The binder covers a mostly helical patch on a response regulator transcription factor from Bacteroidota. Charged and polar side chains lie among leucines on this surface, and neighboring loops add more hydrophobic groups. The binder is a nanobody (VHH), and the target sequence may be just one domain of its protein.

Target: LQKILFSPEAKVKNIPRLTQREQEVLKLVSEGATTAVIAKQLFISPQTVETHRHNLMQKFRVSNSASLIKKAGEYGML

Starting nanobody: QVQLVESGGGLVQAGGSLRLSCAASGRTFLLSAMGWFRQAQGKEREFVATIRLSDGNTYYTNSVKGRFTISRDDATNTVYLQMNSLKPEDTAIYYCAASLFARPGLLLSQEAYLYWGQGTQVTVSS

All structures and binding outcomes here are computed, and none has been measured. Numbering is sequential along each chain, with no antibody scheme applied. Swaps are always in the binder, and each mutant is built from and compared with the baseline, the best design so far.

## Mutant 1

In the prediction, Phe101Leu with Leu106Glu seems to diminish affinity. Both lie in CDR3, where one removes an aromatic ring and the other adds a negative charge. Neither this mutant nor the starting design docks reliably, so contacts cannot explain the result.

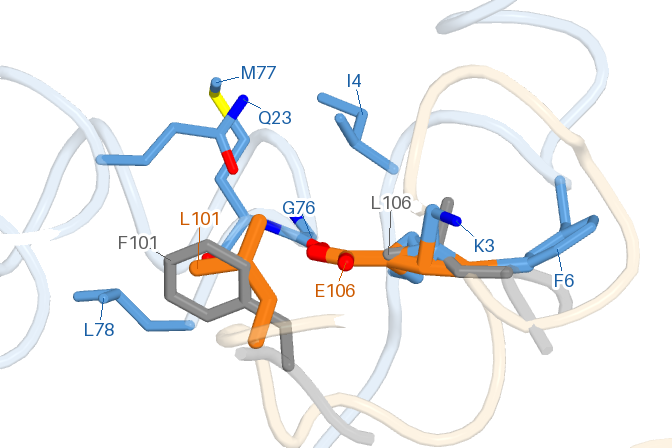
Phe101Leu and Leu106Glu, with old side chains gray, new ones orange, and target residues including Phe6, Gln23 and Met77 blue. Dashes in these pictures mark polar contacts in a single prediction; the text goes by what most predictions agree on, which may be fewer bonds.

## Mutant 2

As far as predicted binding goes, the CDR3 trio Leu106Glu, Ala112Leu and Tyr115His is detrimental. It adds an acid, enlarges a small side chain and shrinks an aromatic one, but there is no dependable pose to show which matters.

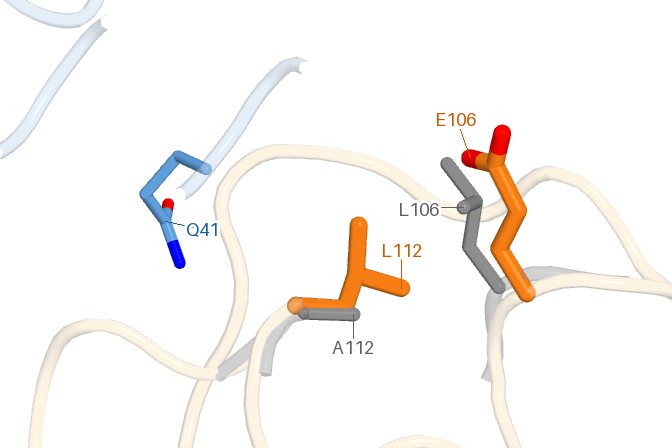
Leu106Glu and Ala112Leu with target Gln41, the old binder laid onto the new pose.

## Mutant 3

With Phe29His in CDR1 and Gly105Val and Tyr115Asn in CDR3, computed affinity is seemingly lower than the baseline's. Two aromatic positions become more polar and a flexible glycine is lost. The binder's placement stays uncertain, as does the cause.

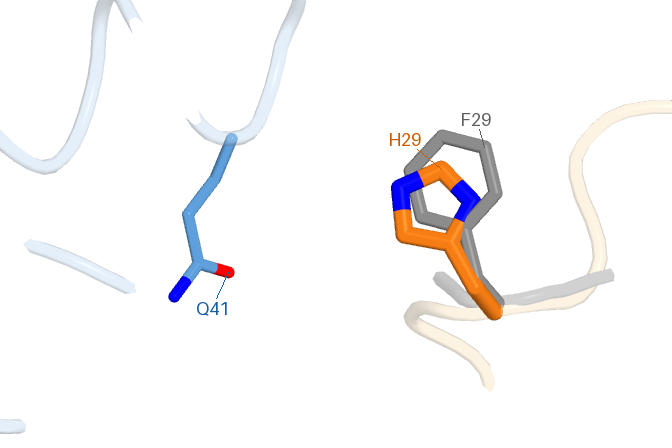
Phe29His with target Gln41, the old binder superimposed on the new pose.

## Mutant 4

Between the baseline and the mutant carrying Phe29Ile and Leu100Val, the better predicted binder is the baseline. These CDR1 and CDR3 side chains stay hydrophobic but become smaller and beta-branched. No trustworthy contacts are available to compare.

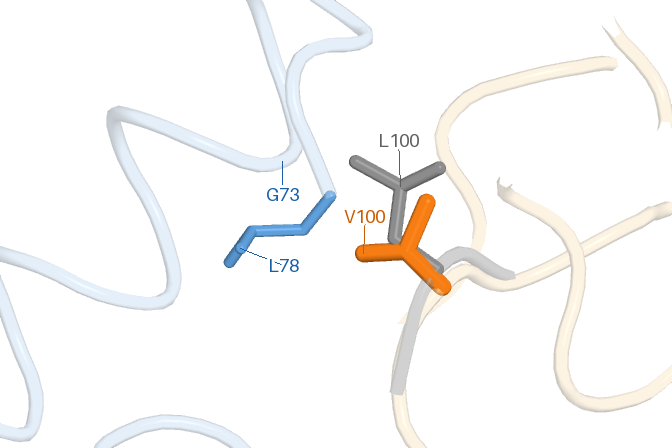
Leu100Val with target Gly73 and Leu78, the old binder overlaid on the new pose.

## Mutant 5

Per the model, Phe101Asp probably lowers affinity for the target. As a lone swap, it suggests that this CDR3 position suits a hydrophobic ring better than a small acid, although its partners cannot be assigned.

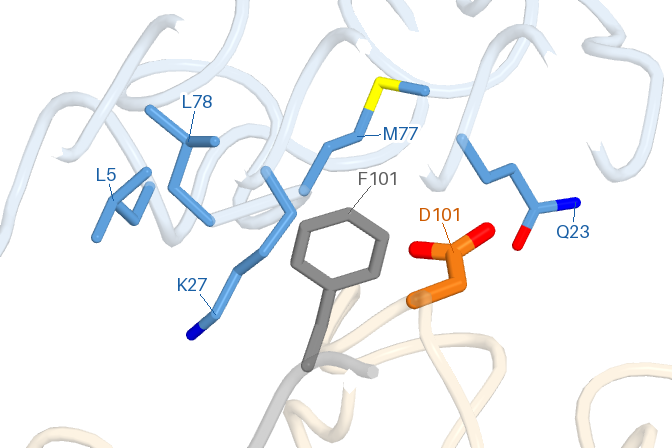
Phe101Asp with target Leu5, Gln23, Lys27, Met77 and Leu78.

## Mutant 6

Leu30Thr, Gly105Leu and Glu111Lys together seem to diminish predicted affinity. CDR1 loses some hydrophobic surface, while CDR3 gains bulk and has a charge reversed. The docking is again too doubtful to supply a reason.

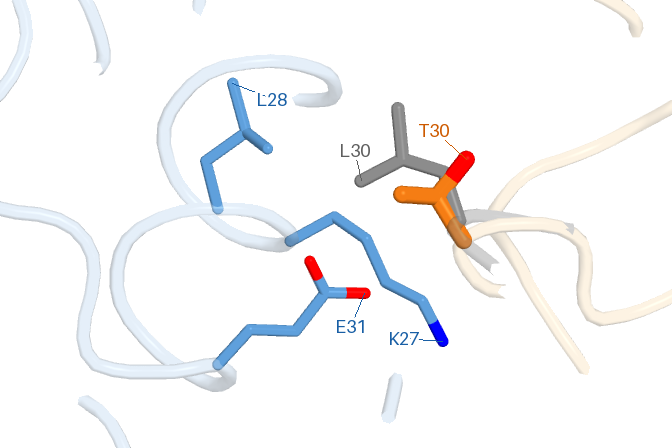
Leu30Thr with target Lys27, Leu28 and Glu31, the old binder laid onto the new pose.

## Mutant 7

For modelled binding, Ser32Asp with Leu100Trp is detrimental. An acid in CDR1 and a large ring in CDR3 yield no settled pose to interpret. The starting design remains the baseline.

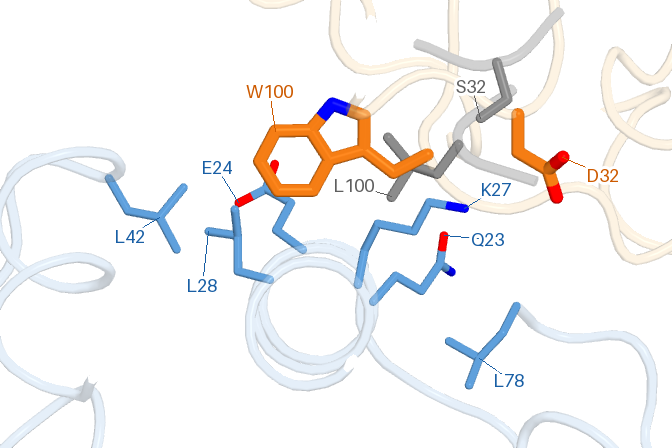
Leu100Trp and Ser32Asp with target residues including Gln23, Glu24, Lys27 and Leu28.

## Mutant 8

With Arg27Phe and Leu106Met, predicted affinity is far higher than the baseline's. The binder now takes a well-defined pose, with Phe27 of CDR1 resting against target Leu42 and Phe43. Met106 in CDR3 has no consistent partner.

A phenyl ring plausibly suits that hydrophobic pair better than a charged arginine does. The contacts thus point toward position 27, but neither swap is tested alone. Both are carried forward.

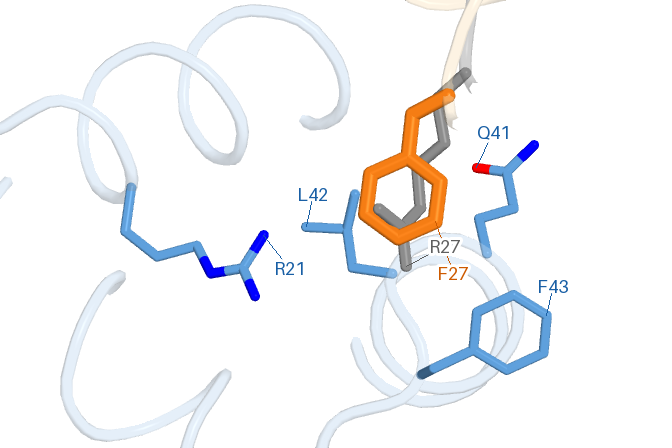
Arg27Phe with target Arg21, Gln41, Leu42 and Phe43.

## Mutant 9

Of the baseline and the Arg103Gly mutant, the better predicted binder is the mutant. In CDR3, Arg103 hydrogen-bonds to the backbone of target Gly76 and lies against target Gly76 and Leu78. Gly103 instead makes a backbone-to-backbone hydrogen bond with target Met77.

The pose shifts as well. Binder Phe101 reaches target Gln23, binder Gly105 pairs its backbone with that of target Gly76, and binder Met106 meets target Met77. Removing the long side chain may let CDR3 settle directly along this target loop. The swap is kept.

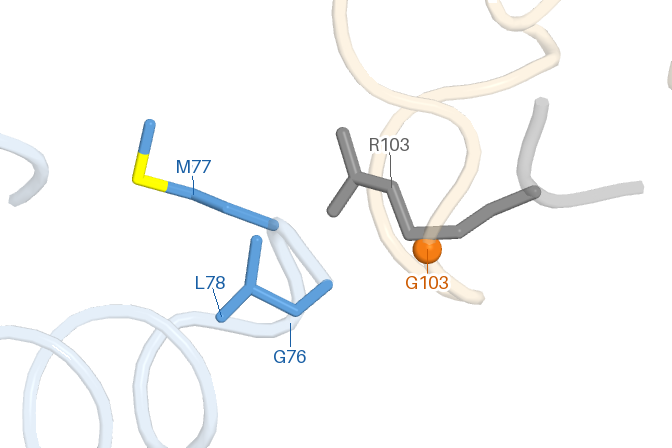
Arg103Gly with target Gly76, Met77 and Leu78.

## Mutant 10

Per the model, combining Phe101Ser, Pro104Ser and Tyr115Asn probably lowers affinity sharply. In the baseline's CDR3, Phe101 nestles among target Gln23, Leu26, Lys27, Met77 and Leu78, Pro104 leans on target Gly76, and Tyr115 hydrogen-bonds to target Glu24. The mutant no longer docks reliably. Small polar residues presumably cannot replace that packing or reach, though the blame cannot be divided.

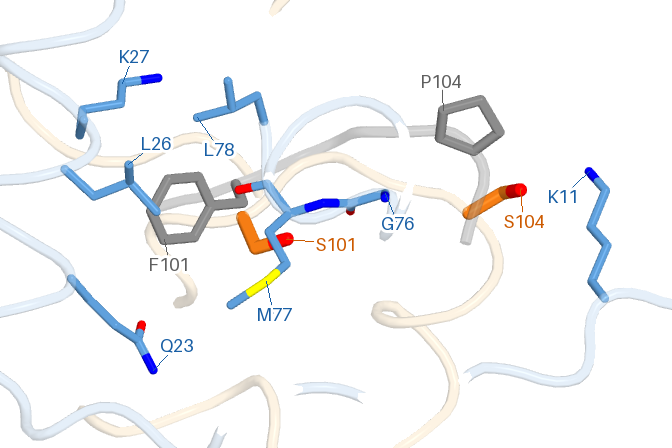
Phe101Ser and Pro104Ser with target residues including Gln23, Leu26, Gly76 and Met77.

## Mutant 11

Phe101Leu with Tyr115Asp seems to diminish computed affinity greatly. The defined pose is lost again. Leucine is hydrophobic but may be too small for the site the ring fills, while aspartate replaces the hydrogen-bond donor to target Glu24 with a like charge. Either change could be responsible.

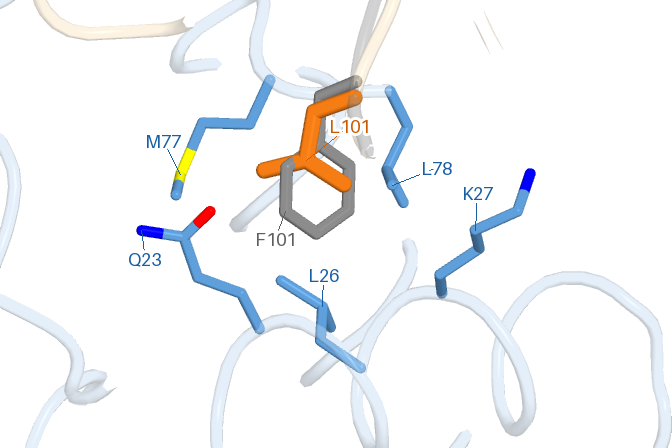
Phe101Leu with target Gln23, Leu26, Lys27, Met77 and Leu78.

## Mutant 12

As far as predicted binding goes, the CDR3 set Phe101Trp, Glu111Leu and Ala112Gly is beneficial. Trp101 keeps the packing against target Leu26, Lys27, Met77 and Leu78 and adds a hydrogen bond to target Gln23, which a phenyl ring cannot offer. Binder Glu111 and Ala112 have no lasting contacts, whereas Leu111 sits against target Val12 and Gly112 grazes it.

Binder Leu100, Pro104 and Met106 gain packing with target Lys27, Pro8 and Val12 respectively, while Gly105 loses its backbone bond to target Gly76. The larger ring and the hydrophobic cover over target Val12 may both help. All three swaps enter the baseline.

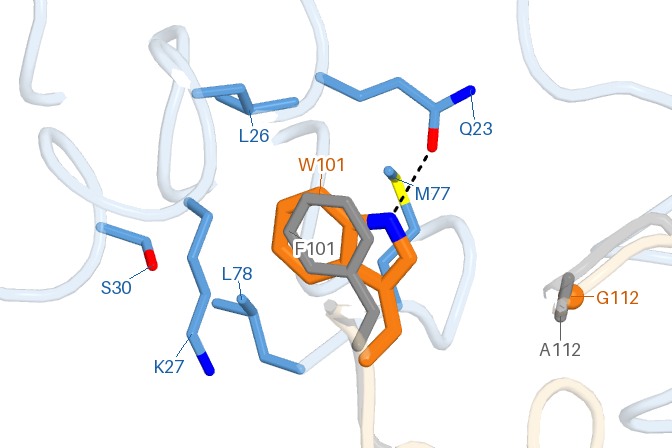
Phe101Trp and Ala112Gly with target residues including Gln23, Leu26, Lys27 and Met77.

## Mutant 13

With Leu111Phe, Gly112Arg and Tyr115Trp, modelled affinity is seemingly far below the baseline's. Phe111 loses the leucine's hold on target Val12, and Arg112 only brushes target Lys13 and Ile15. Trp115 skims target Gln20 and Glu24 without the tyrosine's hydrogen bond.

Backbone hydrogen bonds from binder Leu100 to target Lys27 and from binder Ala102 to target Met77 also vanish, as does the packing of Pro104 on target Pro8. Three bulkier side chains may keep CDR3 from seating closely.

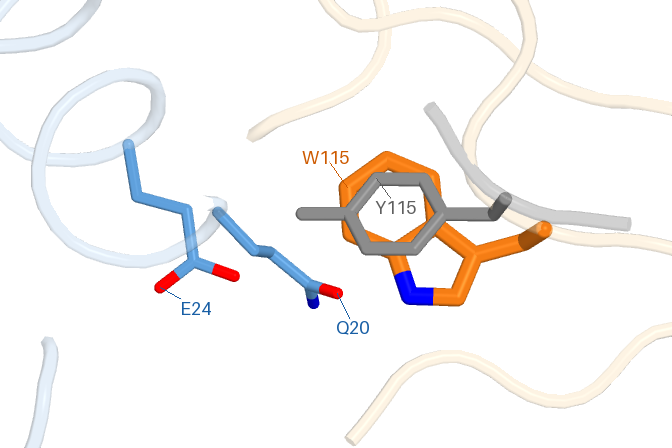
Tyr115Trp with target Gln20 and Glu24.

## Mutant 14

Between the baseline and the mutant with Phe29Met and Trp101Gln, the better predicted binder is the baseline by a wide margin. Binder Phe29 rests on target Gln41, and Trp101 both packs and hydrogen-bonds in its site, but the mutant has no dependable pose. Glutamine can also donate a hydrogen bond, so the missing ring surface is a likely cause, though Phe29Met may contribute.

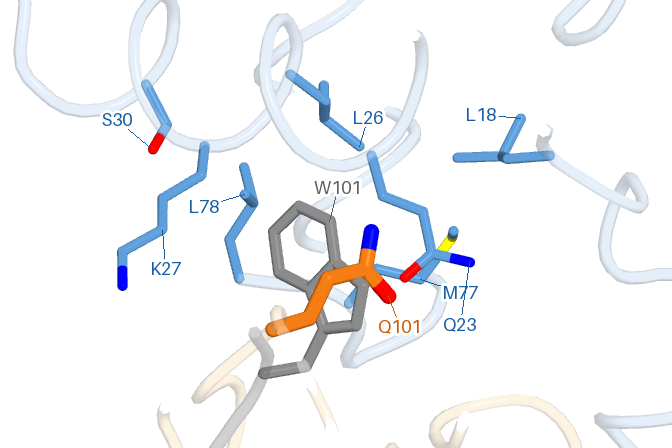
Trp101Gln with target residues including Gln23, Leu26, Lys27, Met77 and Leu78.

## Mutant 15

Per the model, Leu30Ala with Gly105Glu probably leaves affinity about the same. Leu30 in CDR1 lies against target Glu24 and Leu28, whereas Ala30 merely grazes target Lys27. In CDR3, Glu105 packs with target Pro8 and Lys11, where glycine only skims target Pro8, Glu9 and Val12.

Binder Phe27 trades target Phe43 for target Glu24 and Leu28, and Pro104 leaves target Pro8. Gains and losses may cancel. Neither swap is kept.

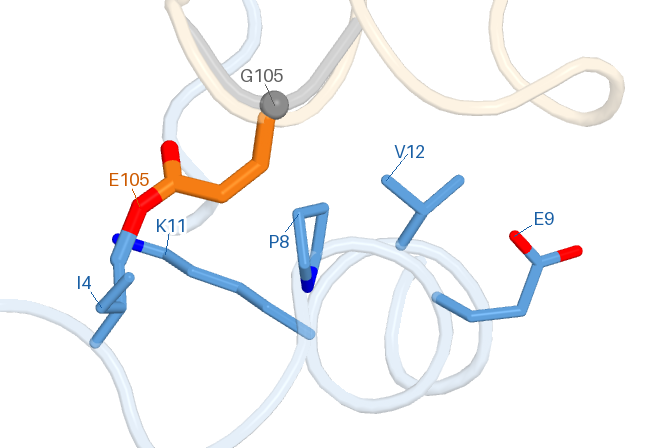
Gly105Glu with target Ile4, Pro8, Glu9, Lys11 and Val12.

## Mutant 16

Asn57Ser, Ser99Thr and Gly105Asn together seem to enhance predicted affinity. Position 57 in CDR2 and position 99 in CDR3 make no stable target contact before or after. Asn105 replaces the glycine's glancing touches with packing against target Pro8 and Lys11.

Binder Leu108 and Ser109 also reach target Pro8 as Pro104 leaves it, and Ser109 meets target Glu9. A modest polar side chain plausibly suits this charged stretch of helix, but the other two swaps could help indirectly by shaping the loops. All three are carried forward.

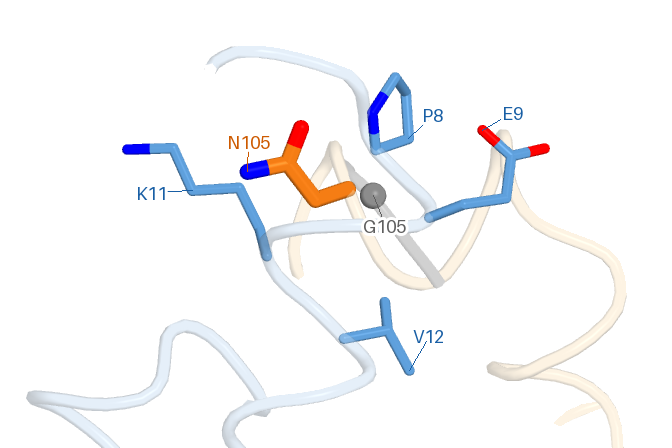
Gly105Asn with target Pro8, Glu9, Lys11 and Val12.

## Mutant 17

For computed binding, Trp101Val is strongly detrimental. Tryptophan hydrogen-bonds to target Gln23 and packs with it and with target Leu26, Lys27, Met77 and Leu78. Valine scarcely reaches target Gln23, Met77 and Leu78.

Binder Leu100 also loses its packing and backbone bond with target Lys27, and Ala102 its backbone bond with target Met77. New packing of Pro104 on target Gly76 and hydrogen bonds from Asn105 to the target backbone at Tyr75 and Gly76 do not compensate. This lone swap suggests that the large ring both fills its site and holds its neighbors in place. Tryptophan stays.

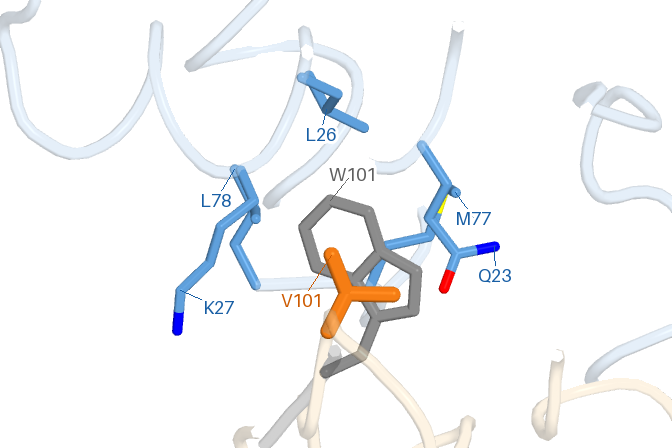
Trp101Val with target Gln23, Leu26, Lys27, Met77 and Leu78.

## The resulting design

The best design is mutant 16, predicted to bind far better than the start and with a confidently modelled interface. It carries Arg27Phe, Asn57Ser, Ser99Thr, Phe101Trp, Arg103Gly, Gly105Asn, Leu106Met, Glu111Leu and Ala112Gly.

Final nanobody: QVQLVESGGGLVQAGGSLRLSCAASGFTFLLSAMGWFRQAQGKEREFVATIRLSDGSTYYTNSVKGRFTISRDDATNTVYLQMNSLKPEDTAIYYCAATLWAGPNMLLSQLGYLYWGQGTQVTVSS

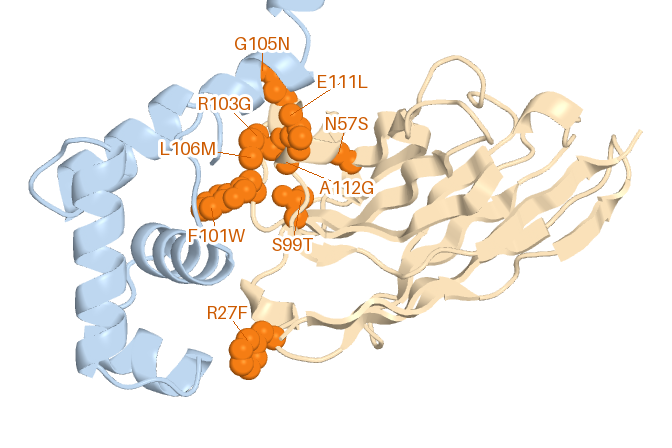
The whole final complex, with the target pale blue, the binder pale orange and side chains that differ from the start as orange spheres.

## What this target wants

Above all, the predictions favor a large aromatic at binder position 101, set among target Gln23, Leu26, Lys27, Met77 and Leu78. Tryptophan adds a hydrogen bond there, though its advantage over phenylalanine is not isolated. They also favor glycine over arginine at 103, with the backbones of binder Ala102 and Gly103 bonding to that of target Met77.

Around this core, the favored design covers hydrophobic spots with hydrophobic side chains: Phe27 on target Leu42 and Phe43, and Met106 and Leu111 on target Val12. Its polar Asn105 lies against target Pro8 and Lys11. Each of these arrives with other swaps, so its own share is uncertain. Retained binder residues matter to the modelled interface too, with Leu100 packing on target Gln23, Glu24 and Lys27, Ser32 hydrogen-bonding to target Lys27, and Tyr115 to target Glu24.

The predictions disfavor smaller, nonaromatic residues at binder position 101, whether polar or aliphatic. They also caution against adding bulk at 111, 112 and 115 together, and against replacing Tyr115, since every mutant that does so fares worse, although always alongside other swaps.